Side-chain edits to a minibinder against a bacterial BolA family protein

The starting design was a helical minibinder of 70 residues, and the calculation could not place it on its target with any certainty. That target was a bacterial BolA family protein, also called a stress-induced morphogen.

Target sequence: MFEAAEIKRLIEQGMACEFVAIEGDDGVHFTGIVVSAEFEGKPKVRQHQAVYATLGKLMGNEIHALQLQTYTPGKWAEVRTDLGF

Starting design: SRSFREFFREQRRKMRELRPQFKAQLQAVLAAGNSPAATAAVTAKLTPDERDLFESYALIYELTGRYPEQ

Computed backbone of the complex, before any changes:
Amino acid sequence: MFEAAEIKRLIEQGMACEFVAIEGDDGVHFTGIVVSAEFEGKPKVRQHQAVYATLGKLMGNEIHALQLQTYTPGKWAEVRTDLGF
Amino acid sequence: SRSFREFFREQRRKMRELRPQFKAQLQAVLAAGNSPAATAAVTAKLTPDERDLFESYALIYELTGRYPEQ
Repeated sequence: MFEAAEIKRLIEQGMACEFVAIEGDDGVHFTGIVVSAEFEGKPKVRQHQAVYATLGKLMGNEIHALQLQTYTPGKWAEVRTDLGF
Repeated sequence: SRSFREFFREQRRKMRELRPQFKAQLQAVLAAGNSPAATAAVTAKLTPDERDLFESYALIYELTGRYPEQ
């Protein structure tokens, strides 16, 4: 079992983030939002790869799945209220 | 506006509904040699939102060697 708070901490320590929210109700499957200026100009797959890199070998072991929504700060400002943030 | 819990619940629901389709589509890409062209052929049929979800699905498979479940 793993903690959503620890995933958030690892992501925030491994890359510059303007906002991170992680949720997982079963301790092994997680869903997350990551907002970072580092995503600018990158396709989604590269944005997700950068986030997964912060978690290293935990992906596929302690963390069975982490589904991501990634945004640049500009796109986040456009959508965050509609998403409940 | 919706709470973040409603957002994540809806996102999990969308992936659960699409997972069988995404598995079949990823299997087709792998059978065709896992090339950029094979991926483009599959993703051309998807909406932008569905394409983002498919790419996340495929990346988890690449990292773990397992098809995402649930």

All structures and outcomes here were computed, and none of the binders was made or assayed. Each step applied an edit to the working design, the best-ranked sequence up to that point, and was compared with it.

1. Thr43→Tyr put a large aromatic side chain on the binder's second helix. With the placement uncertain, the threonine had no identifiable partners. The ranking was essentially unchanged, and the edit was set aside. The variant had no reliable pose either, so nothing could be said about where the ring lay.

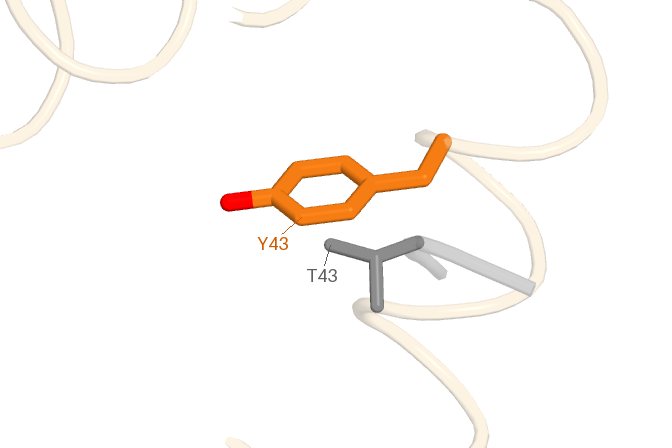
Thr43→Tyr, with no target residue near enough to draw; close-ups show the old side chain in gray, the new one in orange and target residues in blue. Throughout, dashed lines are the polar contacts of just the one model drawn; the discussion ignores those that don't recur across predictions.

2. Phe8→Asp exchanged an aromatic ring on the first helix, its contacts undefined, for a short acid. The predicted effect was neutral, and Phe8 stayed. The complex remained unresolved, so the result said little about what this position needed.

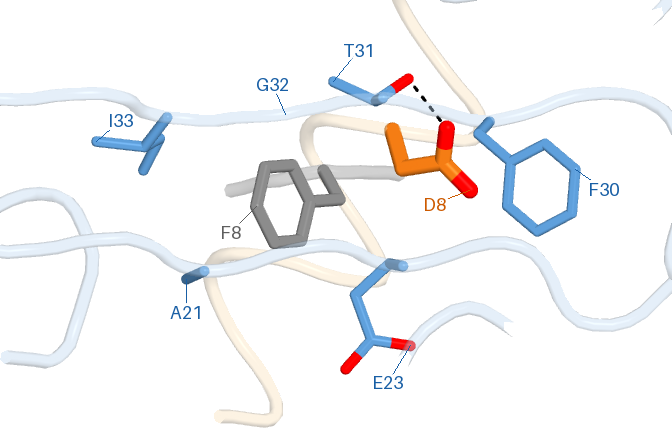
Phe8→Asp, with target residues Ala21, Glu23, Phe30, Thr31, Gly32 and Ile33.

3. Phe7→Trp enlarged the neighboring ring, which likewise had no assignable partners. The variant scored level with the working design and was not kept. The added aromatic surface did not settle the binder into a definite position.

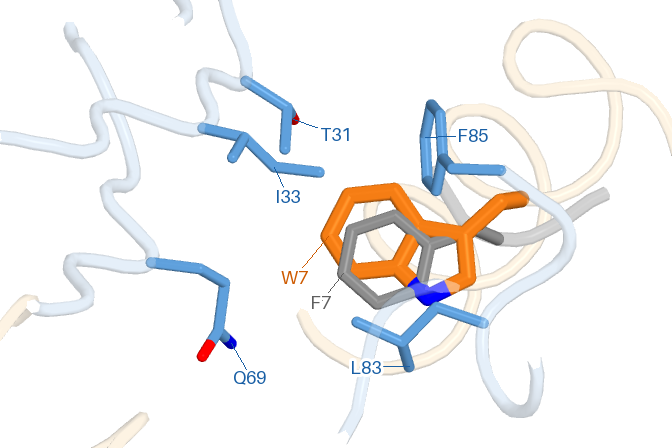
Phe7→Trp, with target residues Thr31, Ile33, Gln69, Leu83 and Phe85.

4. Phe4→Leu replaced another first-helix ring of unknown contacts with a smaller aliphatic side chain. The calculation favored the edit, and it entered the working design. The binder now took a credible pose, with Leu4 resting against target Phe19 and Phe85. Leucine may have fitted beside these rings more easily than a bulky phenylalanine, although there was no dependable earlier pose for comparison.

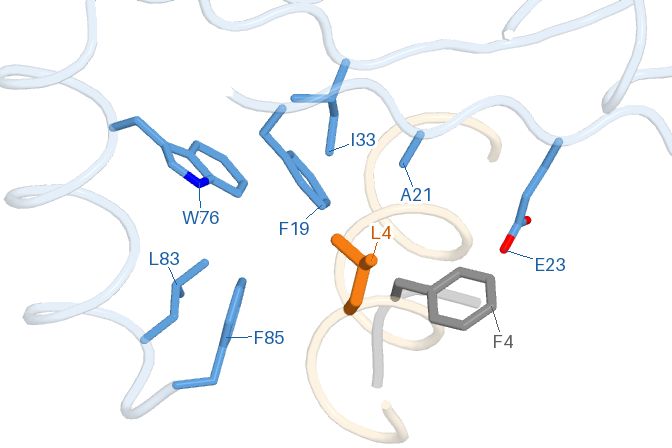
Phe4→Leu, with target residues including Phe19, Ile33, Trp76 and Phe85.

5. Ser3→Gln lengthened a polar residue that lay against target Phe85. The ranking hardly moved, and serine was retained. Glutamine met the same ring and found no new partner, which suggested that extra reach offered little at this end of the helix.

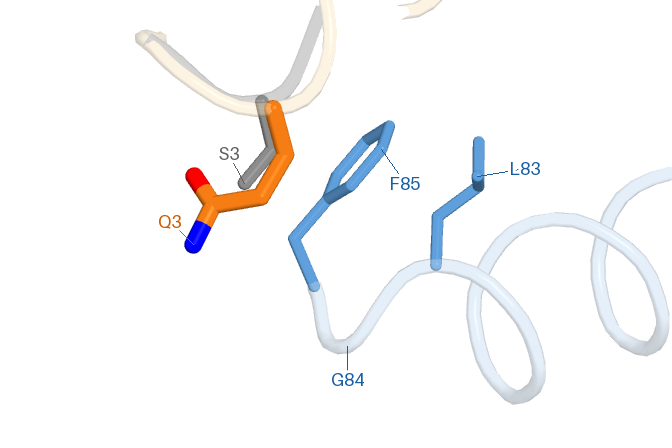
Ser3→Gln, beside target Leu83, Gly84 and Phe85.

6. Leu53→Asn changed a third-helix residue that grazed target Gln67 and Gln69. The predicted effect was positive, and the edit was carried forward. Asn53 made only light contact with target Gln69, so the contacts alone did not explain the gain. Plausibly, a small amide suited this polar stretch of strand better than a hydrophobic group with little to pack against.

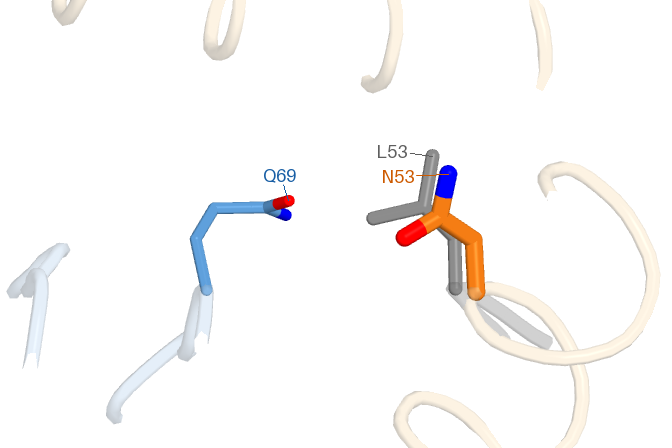
Leu53→Asn, beside target Gln69.

7. Phe8→Asp was repeated, now on a design in which the ring lay across target Ala21, Glu23, Thr31, Gly32 and Ile33. The variant ranked far worse and was discarded. The binder could no longer be placed reliably. Aspartate probably left this patch of sheet uncovered while bringing a negative charge near target Glu23. The same edit had presumably looked harmless in step 2 because there was no defined interface to lose.

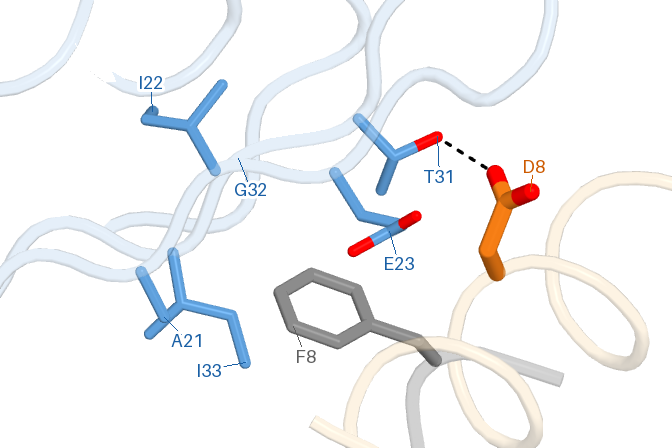
Phe8→Asp, with target residues Ala21, Ile22, Glu23, Thr31, Gly32 and Ile33.

8. Met15→Gln substituted an amide for a first-helix thioether that leaned on target Gln67. The calculation showed no preference, so Met15 remained. Glutamine kept that contact, while binder Ser3 came away from target Phe85. The two side chains are similar in length, and either seemed able to lie along this polar partner.

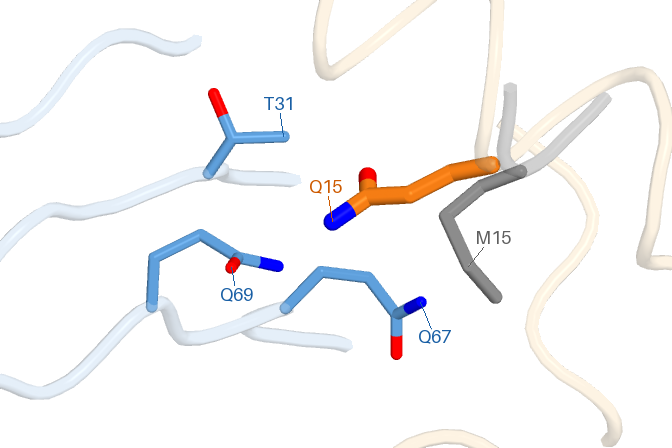
Met15→Gln, with target residues Thr31, Gln67 and Gln69.

9. Glu55→Thr removed a charge from the third helix, where the glutamate had only brushed target Val45. The variant scored above the working design and replaced it. Thr55 sat against Lys44, Val45 and His48 of a target helix, and binder Asp52 gained a salt bridge to that lysine. Target Gln69 picked up packing from binder Phe7 and a hydrogen bond from binder Gln11. In exchange, binder Phe7, Arg12 and Thr64 lost contact with target Phe85, Thr31 and Met59, respectively. The compact threonine probably fitted the helical surface better and let the whole binder reseat.

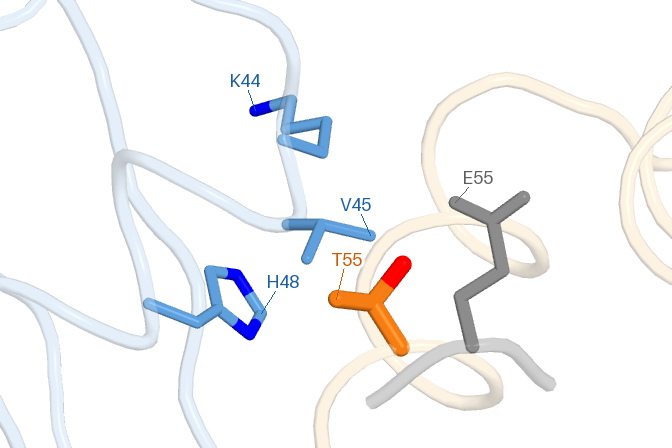
Glu55→Thr, with target residues Lys44, Val45 and His48.

10. Leu4→Ile moved the branch point of a side chain that by now lightly touched target Phe19, Ile33 and Phe85. The predicted effect was negative, and leucine stayed. Ile4 nevertheless packed against target Phe19 and Phe85, and binder Phe8 reached target Ile22, while binder Ser3 lost target Phe85. These contacts did not account for the drop, since the same Ser3 loss had been tolerated in step 8.

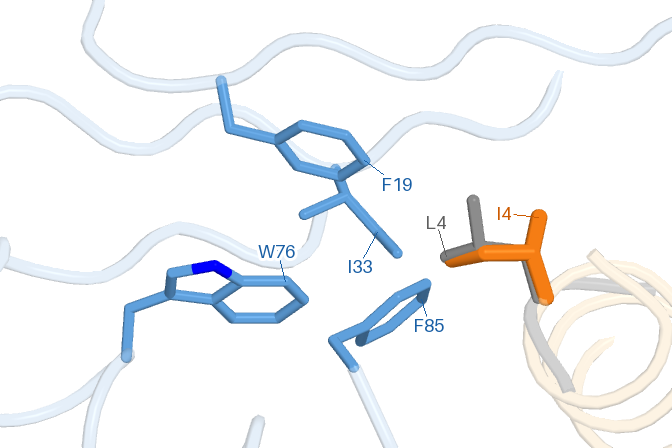
Leu4→Ile, with target residues Phe19, Ile33, Trp76 and Phe85.

11. Phe7→Ala cut back to a methyl group the ring that rested on target Ile33, Gln69 and Leu83. The calculation strongly disfavored the edit, and it was dropped. Ala7 touched only target Phe85, which binder Ser3 no longer reached. A new salt bridge from binder Arg12 to target Asp25 did not compensate. Alanine was likely too small to fill the largely hydrophobic site.

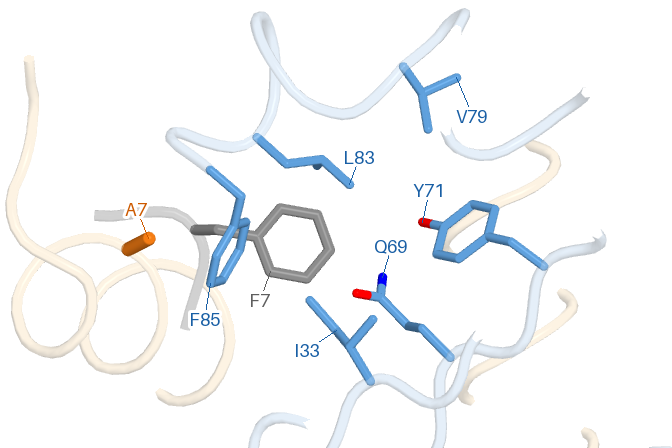
Phe7→Ala, with target residues including Ile33, Gln69, Leu83 and Phe85.

12. Leu4→Val shortened the side chain that skimmed target Phe19, Ile33 and Phe85. The two designs ranked about equally, and Leu4 was kept. Val4 and binder Phe7 both met target Phe85, while binder Ser3 left it. Binder Phe7 and Gln11 gave up their packing and hydrogen bond, respectively, with target Gln69, but Gln11 reached target Thr31 and binder Arg12 paired with target Asp25. These shifts may have offset one another. Because valine is also β-branched, branching alone could not explain the isoleucine result.

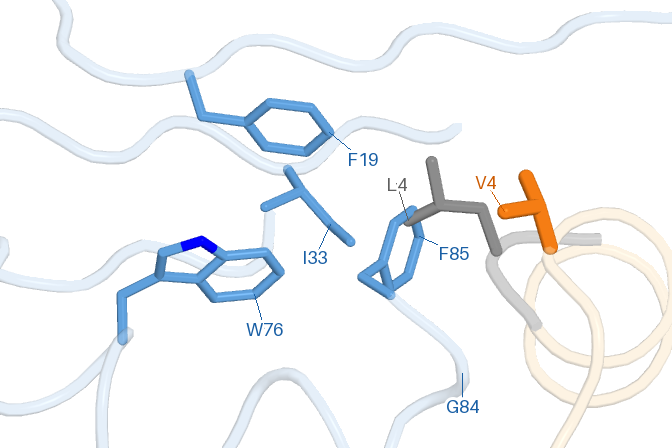
Leu4→Val, with target residues Phe19, Ile33, Trp76, Gly84 and Phe85.

13. Asp49→Leu put a hydrophobic group on the third helix in place of an acid in glancing contact with target Gln69. The predicted effect was negligible, and aspartate remained. Leucine only grazed target Gln69 and Tyr71, probably burying too little surface to matter.

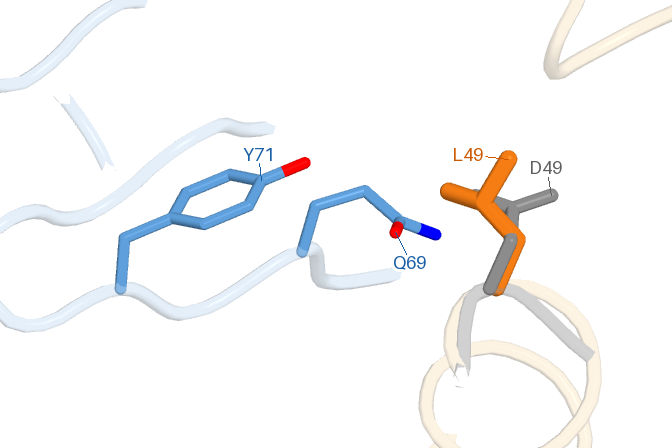
Asp49→Leu, beside target Gln69 and Tyr71.

14. Phe7→Arg placed a long, positively charged side chain where the ring met target Ile33, Gln69 and Leu83. The variant scored far below the working design and was rejected. Arg7 traded that packing for a hydrogen bond to the backbone of target Asp82. Binder Arg12 lost its salt bridge to target Glu23, and binder Ser3 and Asp52 lost their packing with target Phe85 and Gln69, respectively. Taken with alanine, this suggested that the site needed bulk of a nonpolar kind.

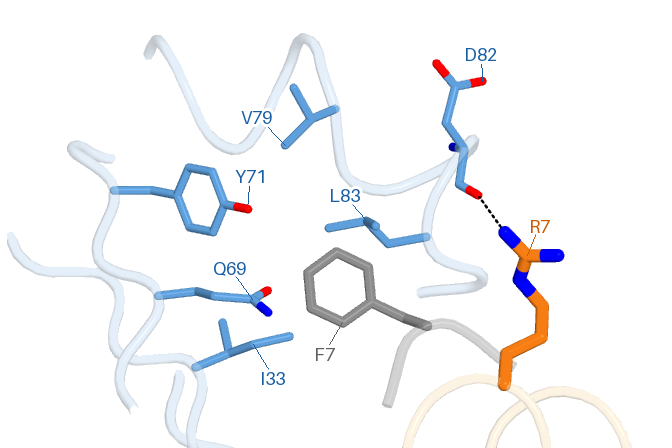
Phe7→Arg, with target residues including Ile33, Gln69, Asp82 and Leu83.

15. Thr43→Tyr was tried again, on a docked design in which the threonine made no consistent contact with the target. The variant ranked better and became the working design. Tyr43 just reached target Lys44 and Val45, and binder Asp49 gained a hydrogen bond to target Gln69. With so little direct contact, the benefit may have been partly indirect, through a steadier seating of the third helix. The contrast with step 1 suggested that the edit needed an established interface.

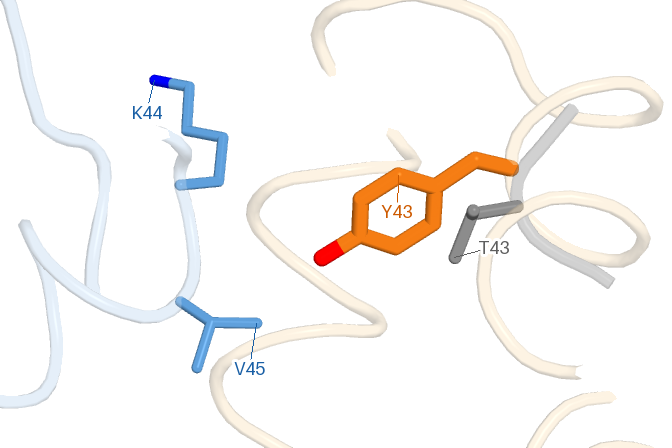
Thr43→Tyr, beside target Lys44 and Val45.

16. Leu63→Ile reshaped a third-helix side chain that lay against target Tyr52. The calculation neither favored nor disfavored it, and leucine was retained. Ile63 kept that contact and added target Met59, but binder Asp49 lost its hydrogen bond to target Gln69 and binder Thr64 left target Gly60. Gains and losses appeared to balance.

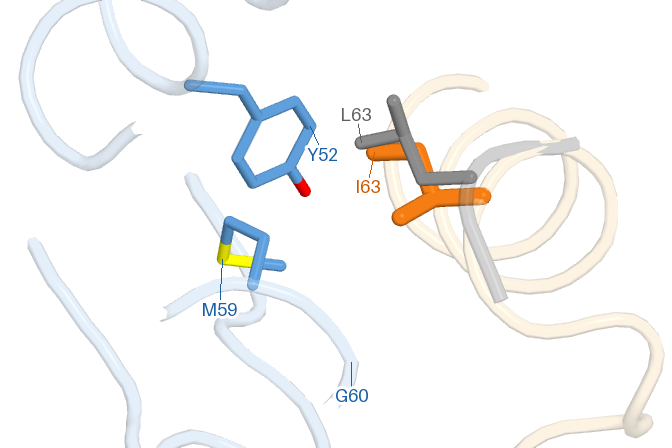
Leu63→Ile, with target residues Tyr52, Met59 and Gly60.

The best design overall came from step 15 and carried Phe4→Leu/Thr43→Tyr/Leu53→Asn/Glu55→Thr. It ranked far better than the start, and its interface was predicted with confidence.

Final design: SRSLREFFREQRRKMRELRPQFKAQLQAVLAAGNSPAATAAVYAKLTPDERDNFTSYALIYELTGRYPEQ

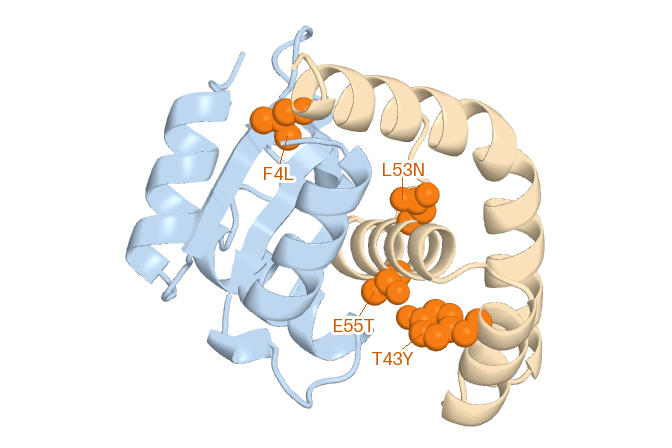
The final complex, with the target in pale blue, the binder in pale orange and the side chains that differ from the start as orange spheres.

Against this target, the predictions favored a binder with two contacting helices. On the first, aromatic rings at binder positions 7 and 8 served as anchors, with Phe7 on target Ile33, Gln69 and Leu83, and Phe8 across the sheet around target Ala21 and Gly32. Position 4, beside target Phe19, suited leucine or valine, and binder Arg12 supplied a positive charge for target Glu23.

The middle of the modelled interface called for polar side chains. Binder Gln11, Asp49 and Asn53 all hydrogen-bonded to target Gln69, although Asp49 had been replaceable when tested. Binder Asp52 formed a salt bridge with target Lys44 and hydrogen bonds with target His48 and Thr70, while binder Ser56 bonded to target His48, Tyr52 and the Leu68 backbone. Farther along the third helix, binder Leu59 and Leu63 gave hydrophobic cover around target Tyr52, and binder Ile60 lay on target Ala65 and Leu66. Binder positions 12, 52, 56, 59 and 60 were never edited, so their roles rested on the modelled structure alone. Near target Lys44 and Val45, the calculation preferred a compact, neutral threonine at binder position 55 and, once the binder was docked, tyrosine at 43.

The predictions argued most strongly against alanine or arginine at binder position 7 and aspartate at 8. They also disfavored phenylalanine or isoleucine at 4, leucine at 53 beside the target's glutamines, and glutamate at 55.